# Reshaping a nanobody against a Dorylaimia PDZ domain

The surface this nanobody covers spans a helix, neighbouring strands and loops of a PDZ domain-containing protein from Dorylaimia. It mixes hydrophobic side chains, charges and exposed backbone. No binder here has been made or tested, and all structures and binding effects are predictions.

Target: MSTTETVTVRMSRSDPSTIWGFRLHGGKEFSTPLVISKVTERSLSERAGLKEGDQVVSISGRSAASMFHKEAQEAIFACGDNVELVVQRY

Starting nanobody: QVQLVESGGGLVQAGGSLTLSCVASGRTDSINVMGWFRQAPGKEREFVAAIILSYGITNYADSVKGRFTISRDDAKNTVYLQMNSLKPEETAVYYCAADDNPFGWDNEGDVDYWGQGTQVTVSS

Predicted complex (target, then binder):
């Protein structure tokens, strides 16, 4: 039985050209959960506490459980310069 | 599979200009960002510039800001790198790069697809 932790990660940027610094993997069309597969060293994402392996549960209040990969990307873009990710972490 | 083909490299004097182009073909619906990396002899491949195809948002390495401009044409499968005020230390093979992930791809490890590269030589 694995132990999981729910973490809320909030990130803000002042300029839309600023890279968040993470890679998203998975989605409904692949029959796999949406997962943070990489966090860039010294990025906004790392400073905000996002970690590799985090399973994305919601994107700024929208459930990510049934999102296609591109749908998740679009949801993140729709957040603009203030993104809230709720993740499950093992 | 995506194929990337670069062109426009060559020999130029310091202070000169070149325009590189990169044409993407294949499953281009799977890419969301295109850009350029370069590799000088004996060095690691380094990020130069990128453009998020859906939004036109650009990002540049600090060393090239103000001198290089990345753009795309209306077809969205071709990107250009306008390089002005070139310096001898910018002699390198320039690689076109493409990836699905628009949120973090300013290093080599974030790139799904690479071109074969085009040589740029800047003489002093």
């Amino acid at each position: 039985m694995s132990t999981t932790e729910t973490v809320t990660v909030r990130m803000s940027r002042s300029d839309p050209s600023t890279i968040w610094g993470f890679r998203l993997h998975g989605g409904k069309e692949f029959s796999t959960p949406l997962v943070i597969s990489k966090v860039t060293e010294r990025s906004l994402s790392e400073r905000a506490g996002l970690k590799e392996g985090d399973q994305v549960v919601s994107i700024s209040g929208r459930s990510a459980a049934s999102m296609f990969h591109k749908e998740a990307q679009e949801a993140i873009f729709a957040c603009g310069d203030n993104v809230e990710l709720v993740v499950q972490r093992y | 599979q995506v194929q990337l083909v670069e062109s426009g490299g060559g020999l130029v004097q310091a202070g000169g200009s070149l325009t590189l182009s990169c044409v993407a073909s294949g499953r281009t619906d799977s890419i969301n960002v295109m850009g350029w990396f370069r590799q000088a002899p004996g060095k690691e491949r380094e990020f130069v510039a990128a453009i998020i195809l859906s939004y036109g948002i650009t990002n540049y390495a600090d060393s090239v800001k103000g001198r290089f401009t990345i753009s795309r044409d209306d077809a969205k499968n071709t990107v250009y790198l306008q390089m002005n005020s070139l310096k001898p230390e910018e002699t390198a093979v320039y690689y076109c790069a493409a990836d699905d992930n628009p949120f973090g791809w300013d290093n080599e490890g974030d790139v799904d697809y690479w071109g074969q590269g085009t040589q740029v030589t800047v003489s002093s």

Numbering runs sequentially along each chain, not by an antibody scheme. Every mutation is in the nanobody, and each mutant is built on and compared with the current lead, initially the starting design.

## Asn101Thr/Asn107Asp

Problem: What happens when these CDR3 asparagines are replaced?

Solution: The result is a predicted loss, so the lead stays. Asn101 hydrogen-bonds to the target's Phe22 backbone and packs on its Arg23, while Asn107 only grazes its Lys38. The mutant has no reliable pose, perhaps because shorter, branched threonine cannot copy that bond.

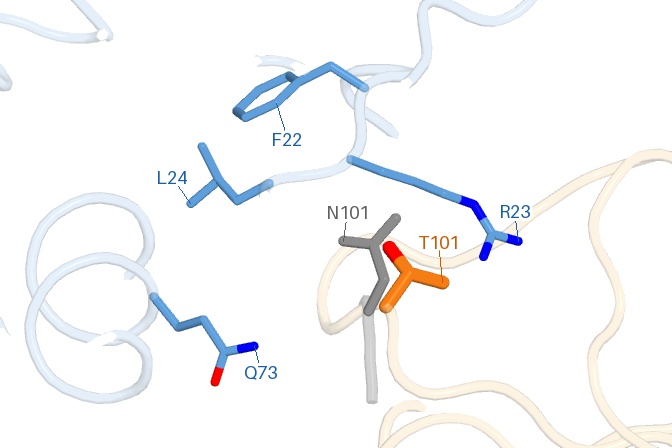
Asn101Thr near target Phe22, Arg23 and Leu24, with the old side chain gray, the new orange and target residues blue. Dashes in these pictures mark polar contacts in a single prediction; the text follows the consensus of the predictions, so the two can differ.

## Phe103Met/Asp112Thr

Problem: How do methionine and threonine fare in CDR3?

Solution: They bring a large predicted loss and no trustworthy pose. Phe103 packs against the target's Trp20, Phe22, Gln73, Ile76 and Phe77, whereas Asp112 merely brushes its Arg23. Flexible methionine probably fills this largely hydrophobic pocket less well than a flat ring.

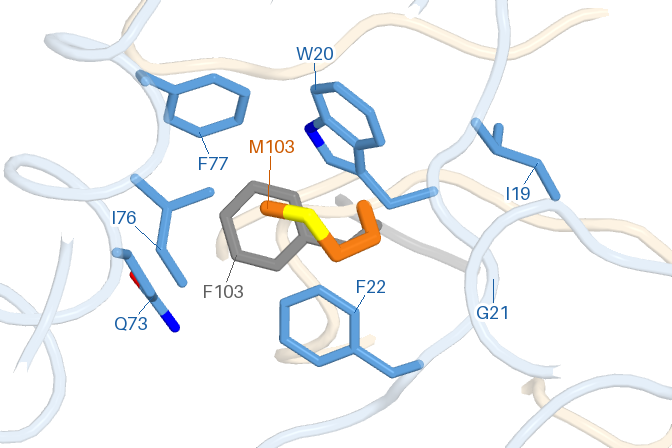
Phe103Met among target Trp20, Phe22, Ile76 and Phe77.

## Asn32Leu/Phe103Tyr

Problem: What about leucine in CDR1 and tyrosine in CDR3?

Solution: A loss is predicted, with the binding pose uncertain. Leucine cannot make Asn32's hydrogen bond to the target's Gln73, and tyrosine adds a hydroxyl that may not suit the pocket. Either could be responsible.

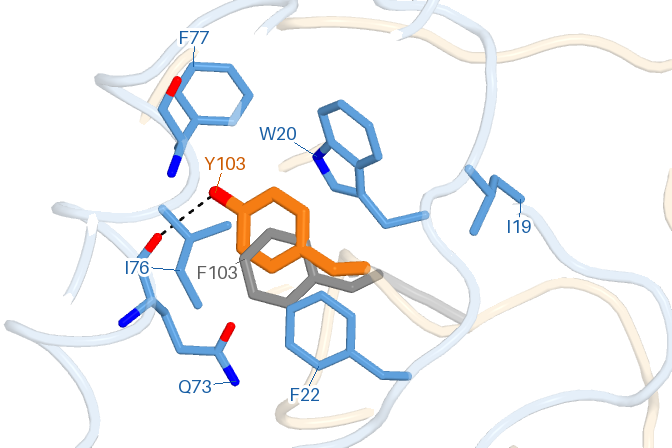
Phe103Tyr beside target Trp20, Phe22 and Phe77.

## Asp100Glu/Gly104Ala

Problem: What does an extra carbon at each of these CDR3 positions do?

Solution: This predicted gain becomes the current lead. Gly104 scarcely touched the target, but alanine packs on its Gly21 and Phe22 and makes a backbone hydrogen bond to its Arg23. Glu100 gives up aspartate's side-chain bonds to target His69 and Gln73, keeping the backbone bond to Gln73.

Nearby, Pro102 gains packing on target Gln73, Asn101 switches its bond from target Phe22 to Leu24, and Phe103 loses a backbone bond to target Trp20. Alanine's snugger fit may help, though neither mutation is isolated.

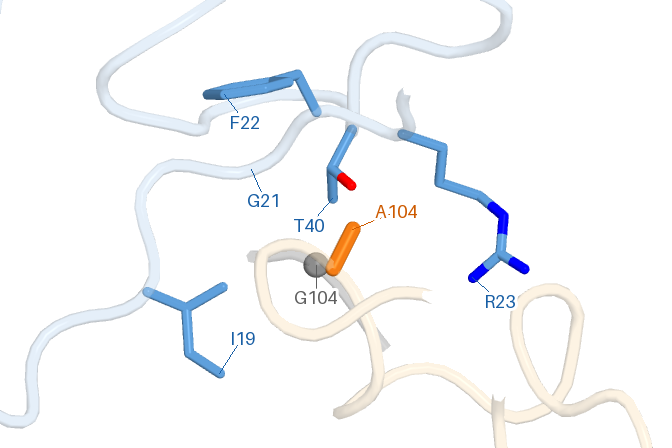
Gly104Ala beside target Gly21, Phe22 and Arg23.

## Trp105Tyr/Asn107Arg

Problem: How does CDR3 take a smaller ring and a positive charge?

Solution: The predicted gain is large, and both mutations are carried forward. Tyr105 packs on the target's Ile19, as tryptophan did. Asn107 had no stable contact, whereas long arginine lies against target Thr40 and hydrogen-bonds to the Glu41 backbone, plausibly anchoring another part of the loop. Asn101 also recovers its bond to target Phe22, while Ala104 loses its bond to target Arg23.

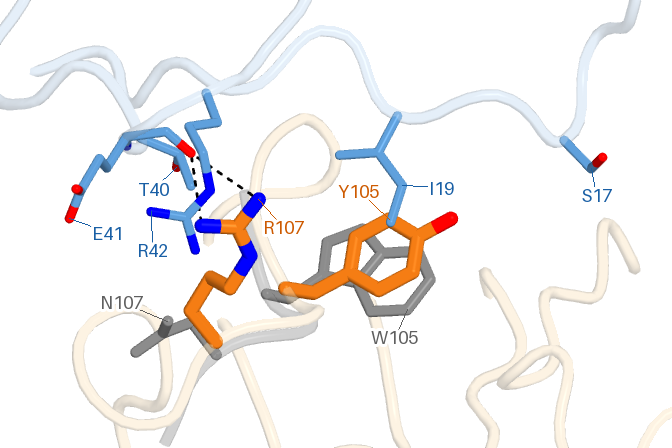
Trp105Tyr/Asn107Arg with target Ile19, Thr40 and Glu41.

## Asn101Met/Asp110Glu

Problem: What follows from lengthening these CDR3 side chains?

Solution: A large predicted loss follows, with no dependable pose. Methionine lacks the amide through which Asn101 bonds to the backbone of target Phe22 and Leu24. Glutamate keeps Asp110's charge, but may misplace its salt bridge to target Lys38 and hydrogen bond to Thr40.

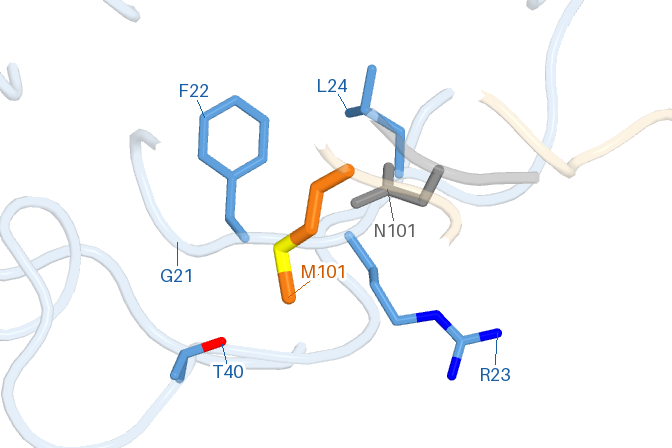
Asn101Met near target Phe22, Arg23 and Leu24.

## Pro102Tyr/Phe103Trp

Problem: How do bigger rings fare in mid-CDR3?

Solution: The prediction is a large loss, and the mutant cannot be placed with confidence. Pro102 rests on the target's helix at Gln73 and Phe77, beside Phe103's pocket. The added bulk may crowd both sites, and removing proline may loosen the loop.

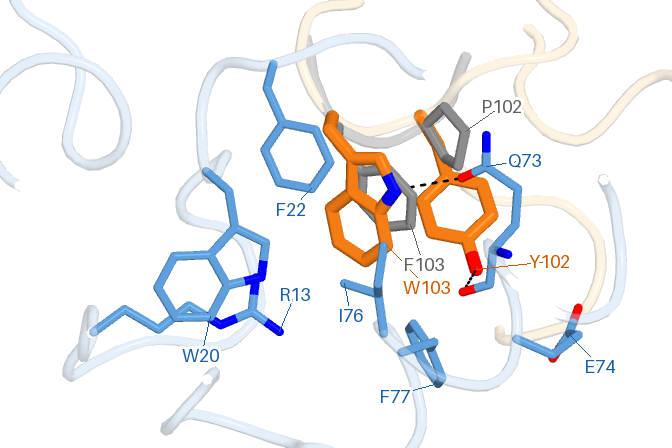
Pro102Tyr/Phe103Trp with target Trp20, Gln73 and Phe77.

## Tyr55Ser/Asp112Glu

Problem: What comes of trimming CDR2's tyrosine and extending a CDR3 acid?

Solution: Predicted binding is essentially unchanged, so the lead stays. Tyr55 and Ile52 both lose their packing on target Phe77, and Glu112 drops the salt bridge that Asp112 makes to target Arg23 in the lead. Pro102 and Phe103 also shed some contact. Apparently these interactions are dispensable here.

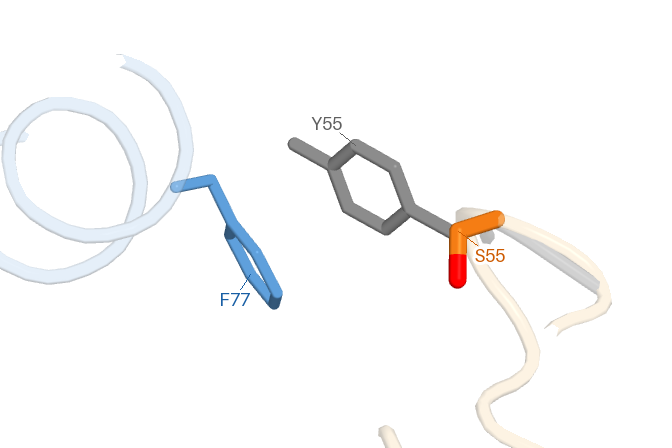
Tyr55Ser beside target Phe77.

## Asp106Tyr/Arg107Tyr

Problem: What if tyrosines replace these CDR3 charges?

Solution: The mutant shows a large predicted loss. Both rings keep the earlier packing, 106 on target Ile19 and 107 on target Thr40, but the hydrogen bond to the target's Glu41 backbone disappears. That bond or the removed charges may matter more than packing alone.

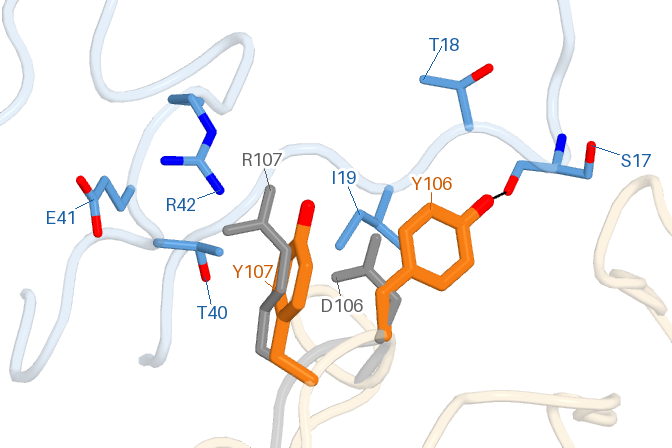
Asp106Tyr/Arg107Tyr with target Ile19, Thr40 and Glu41.

## Tyr55Phe/Ala104Pro

Problem: How does phenylalanine in CDR2 combine with proline in CDR3?

Solution: Together they give a large predicted loss and no convincing pose. Phenylalanine retains the ring Tyr55 lays on target Phe77. Proline is the likelier culprit, since it constrains the backbone where Ala104 fits against target Gly21 and Phe22.

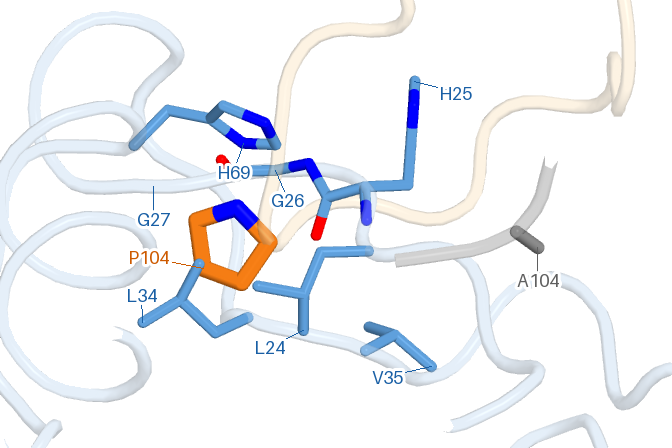
Ala104Pro, overlaid on the lead's pose, with target Leu24, His25 and His69.

## Asn59His/Phe103Gln

Problem: What do histidine in CDR2 and glutamine in CDR3 do?

Solution: They cause a large predicted loss. Gln103 keeps the backbone bonds to target Gly21 and Phe22 and hydrogen-bonds to Gln73, but stops packing on Trp20, Gln73, Ile76 and Phe77. His59 trades a bond to the target's Ser17 backbone for packing on its Ile19. New polar contacts seem a poor substitute for a filled pocket.

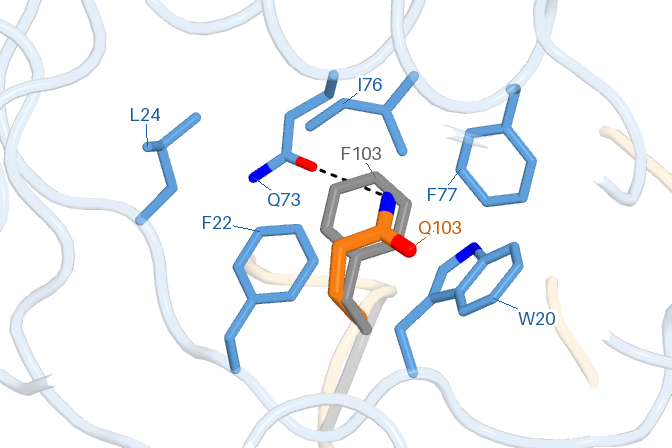
Phe103Gln among target Trp20, Phe22, Gln73 and Phe77.

## Glu100Thr/Asn101Gly

Problem: What is the effect of shrinking these CDR3 neighbours?

Solution: It is a large predicted loss, with the pose unresolved. Glu100 only lightly touches target Gln73 in the lead. Glycine, however, removes the side chain bonding to the target's strand at Phe22 and Leu24, probably the greater cost.

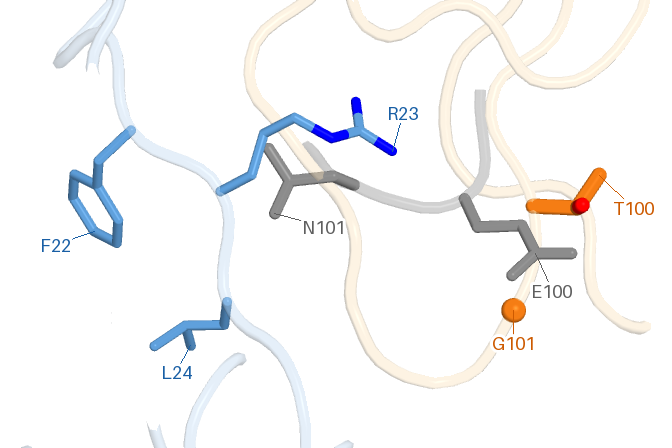
Glu100Thr/Asn101Gly, overlaid on the lead's pose, with target Phe22, Arg23 and Leu24.

## Ala104Gly/Tyr105Ser

Problem: How does CDR3 respond to glycine's return alongside a serine?

Solution: Predicted binding takes a large loss. Gly104 only skims target Gly21 and Phe22, and Ser105 contacts target Thr40 instead of Ile19. Asn59's bond to target Ser17 also goes. Reduced hydrophobic packing is a plausible cause.

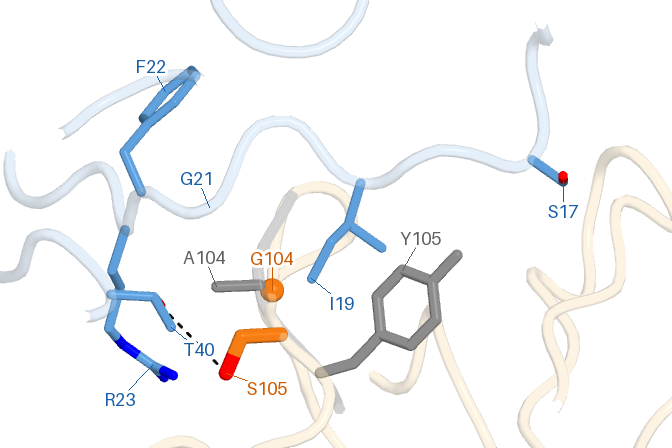
Ala104Gly/Tyr105Ser with target Ile19, Gly21, Phe22 and Thr40.

## Tyr55Phe/Ala104Val

Problem: What if the CDR2 phenylalanine is paired with valine in CDR3?

Solution: A large loss is predicted, and no pose is reliable. Alanine's methyl already meets target Gly21 and Phe22, so branched valine may be too wide, although Tyr55Phe could contribute.

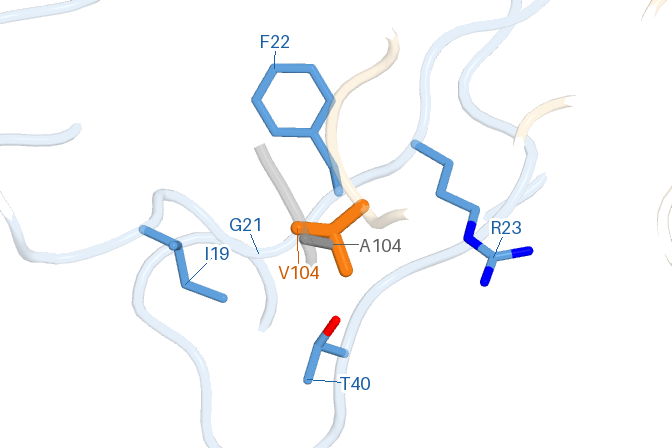
Ala104Val beside target Gly21, Phe22 and Arg23.

## Ile57Met/Gly109Asp

Problem: How do methionine in CDR2 and another CDR3 acid perform?

Solution: The pair yields a predicted loss. Asp109 keeps the backbone bond to target Lys38 and adds a salt bridge to it. But Met57 packs only on target Pro16, where isoleucine also covered Ser17, and Asn101 loses its bond to target Phe22. The new charge pair apparently does not compensate.

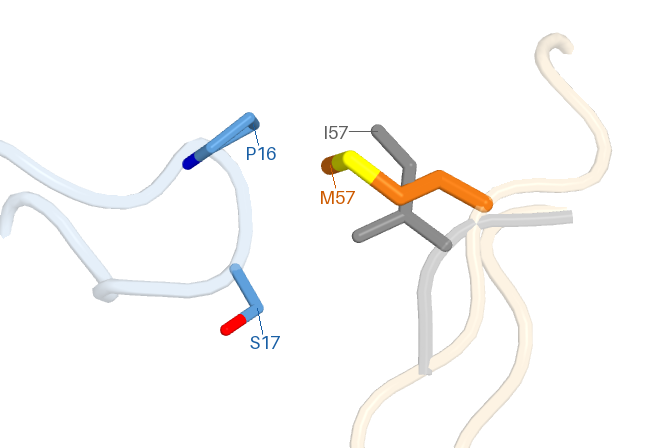
Ile57Met beside target Pro16 and Ser17.

## Tyr55Phe/Ile57Val

Problem: What do these small CDR2 trims change?

Solution: They lead to a predicted loss. Phe55 still packs on target Phe77, but shorter Val57 leaves target Ser17, and Phe103 loses its backbone bond to target Phe22. Since a pose survives with Tyr55Phe, position 104 looks more responsible for the larger losses in its earlier pairings.

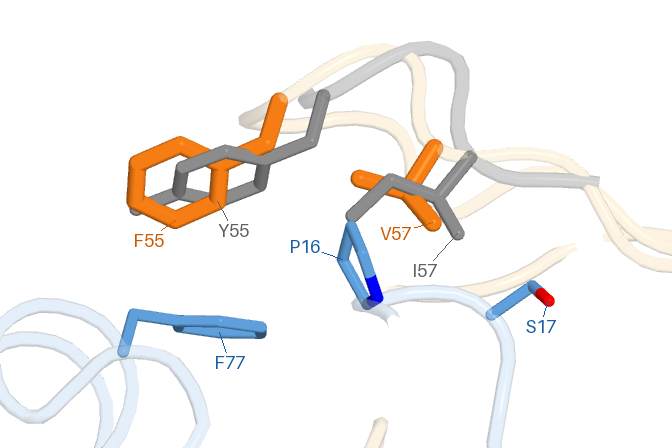
Tyr55Phe/Ile57Val with target Pro16, Ser17 and Phe77.

## Ala104Pro/Gly109Arg

Problem: What happens with proline and arginine in CDR3?

Solution: The outcome is a large predicted loss without a credible pose. Proline may again distort the loop. Gly109's backbone bonds to target Lys38, so arginine there could also bring like charges together.

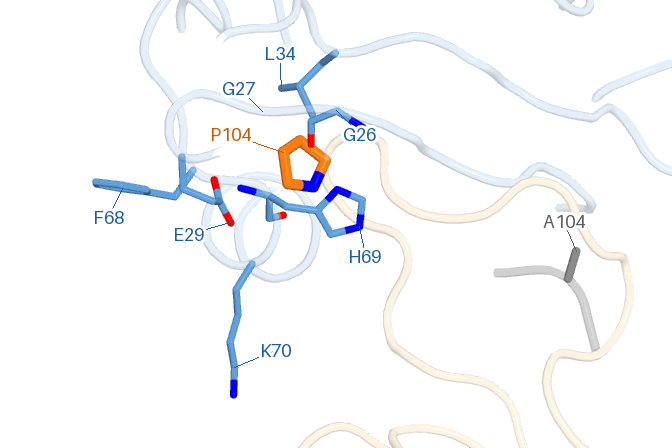
Ala104Pro, overlaid on the lead's pose, with target Gly26, Gly27 and His69.

## Asn32Ser/Asp99Thr

Problem: What do hydroxyl side chains do in CDR1 and early CDR3?

Solution: They give a predicted gain and a new lead. Position 32 grazes target Gln73 before and after, and position 99 has no lasting contact in either design. Ala104 stops packing on target Phe22, and Asp110 loses its hydrogen bonds to target Arg23 and Thr40. The contacts do not explain this gain.

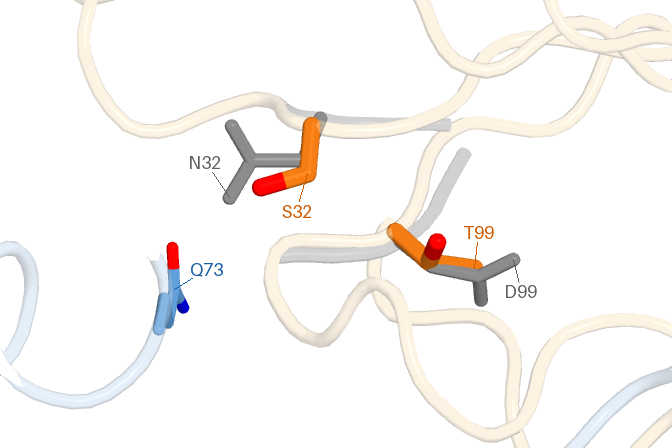
Asn32Ser/Asp99Thr with target Gln73.

## The resulting nanobody

The best design carries Asn32Ser/Asp99Thr/Asp100Glu/Gly104Ala/Trp105Tyr/Asn107Arg. It shows a large predicted gain over the start, with a confidently modelled interface.

Final nanobody: QVQLVESGGGLVQAGGSLTLSCVASGRTDSISVMGWFRQAPGKEREFVAAIILSYGITNYADSVKGRFTISRDDAKNTVYLQMNSLKPEETAVYYCAATENPFAYDREGDVDYWGQGTQVTVSS

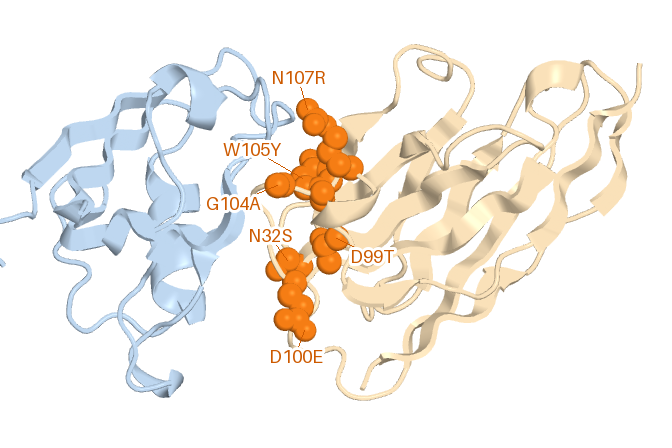
The final complex, target pale blue and binder pale orange, with changed side chains as orange spheres.

## What this target wants

Mutations came in pairs, so single-position preferences are inferences. The predictions favor an interface carried by CDR3. Phe103 fills the pocket between the target's strand and helix while its backbone bonds to target Gly21 and Phe22. Around it, they favor Asn101's amide against the strand, compact Pro102 against the helix and small Ala104 against target Gly21.

Further out, they favor a ring at 105 over target Ile19, arginine at 107 reaching target Thr40 and Glu41, and aspartate at 110 facing target Lys38. In CDR2, isoleucine at 57 suits target Pro16 and Ser17, while positions 55 and 112 look more forgiving.

The predictions argue against replacing Asn101 or Phe103, putting proline or valine at 104, and giving up established packing for an extra polar contact.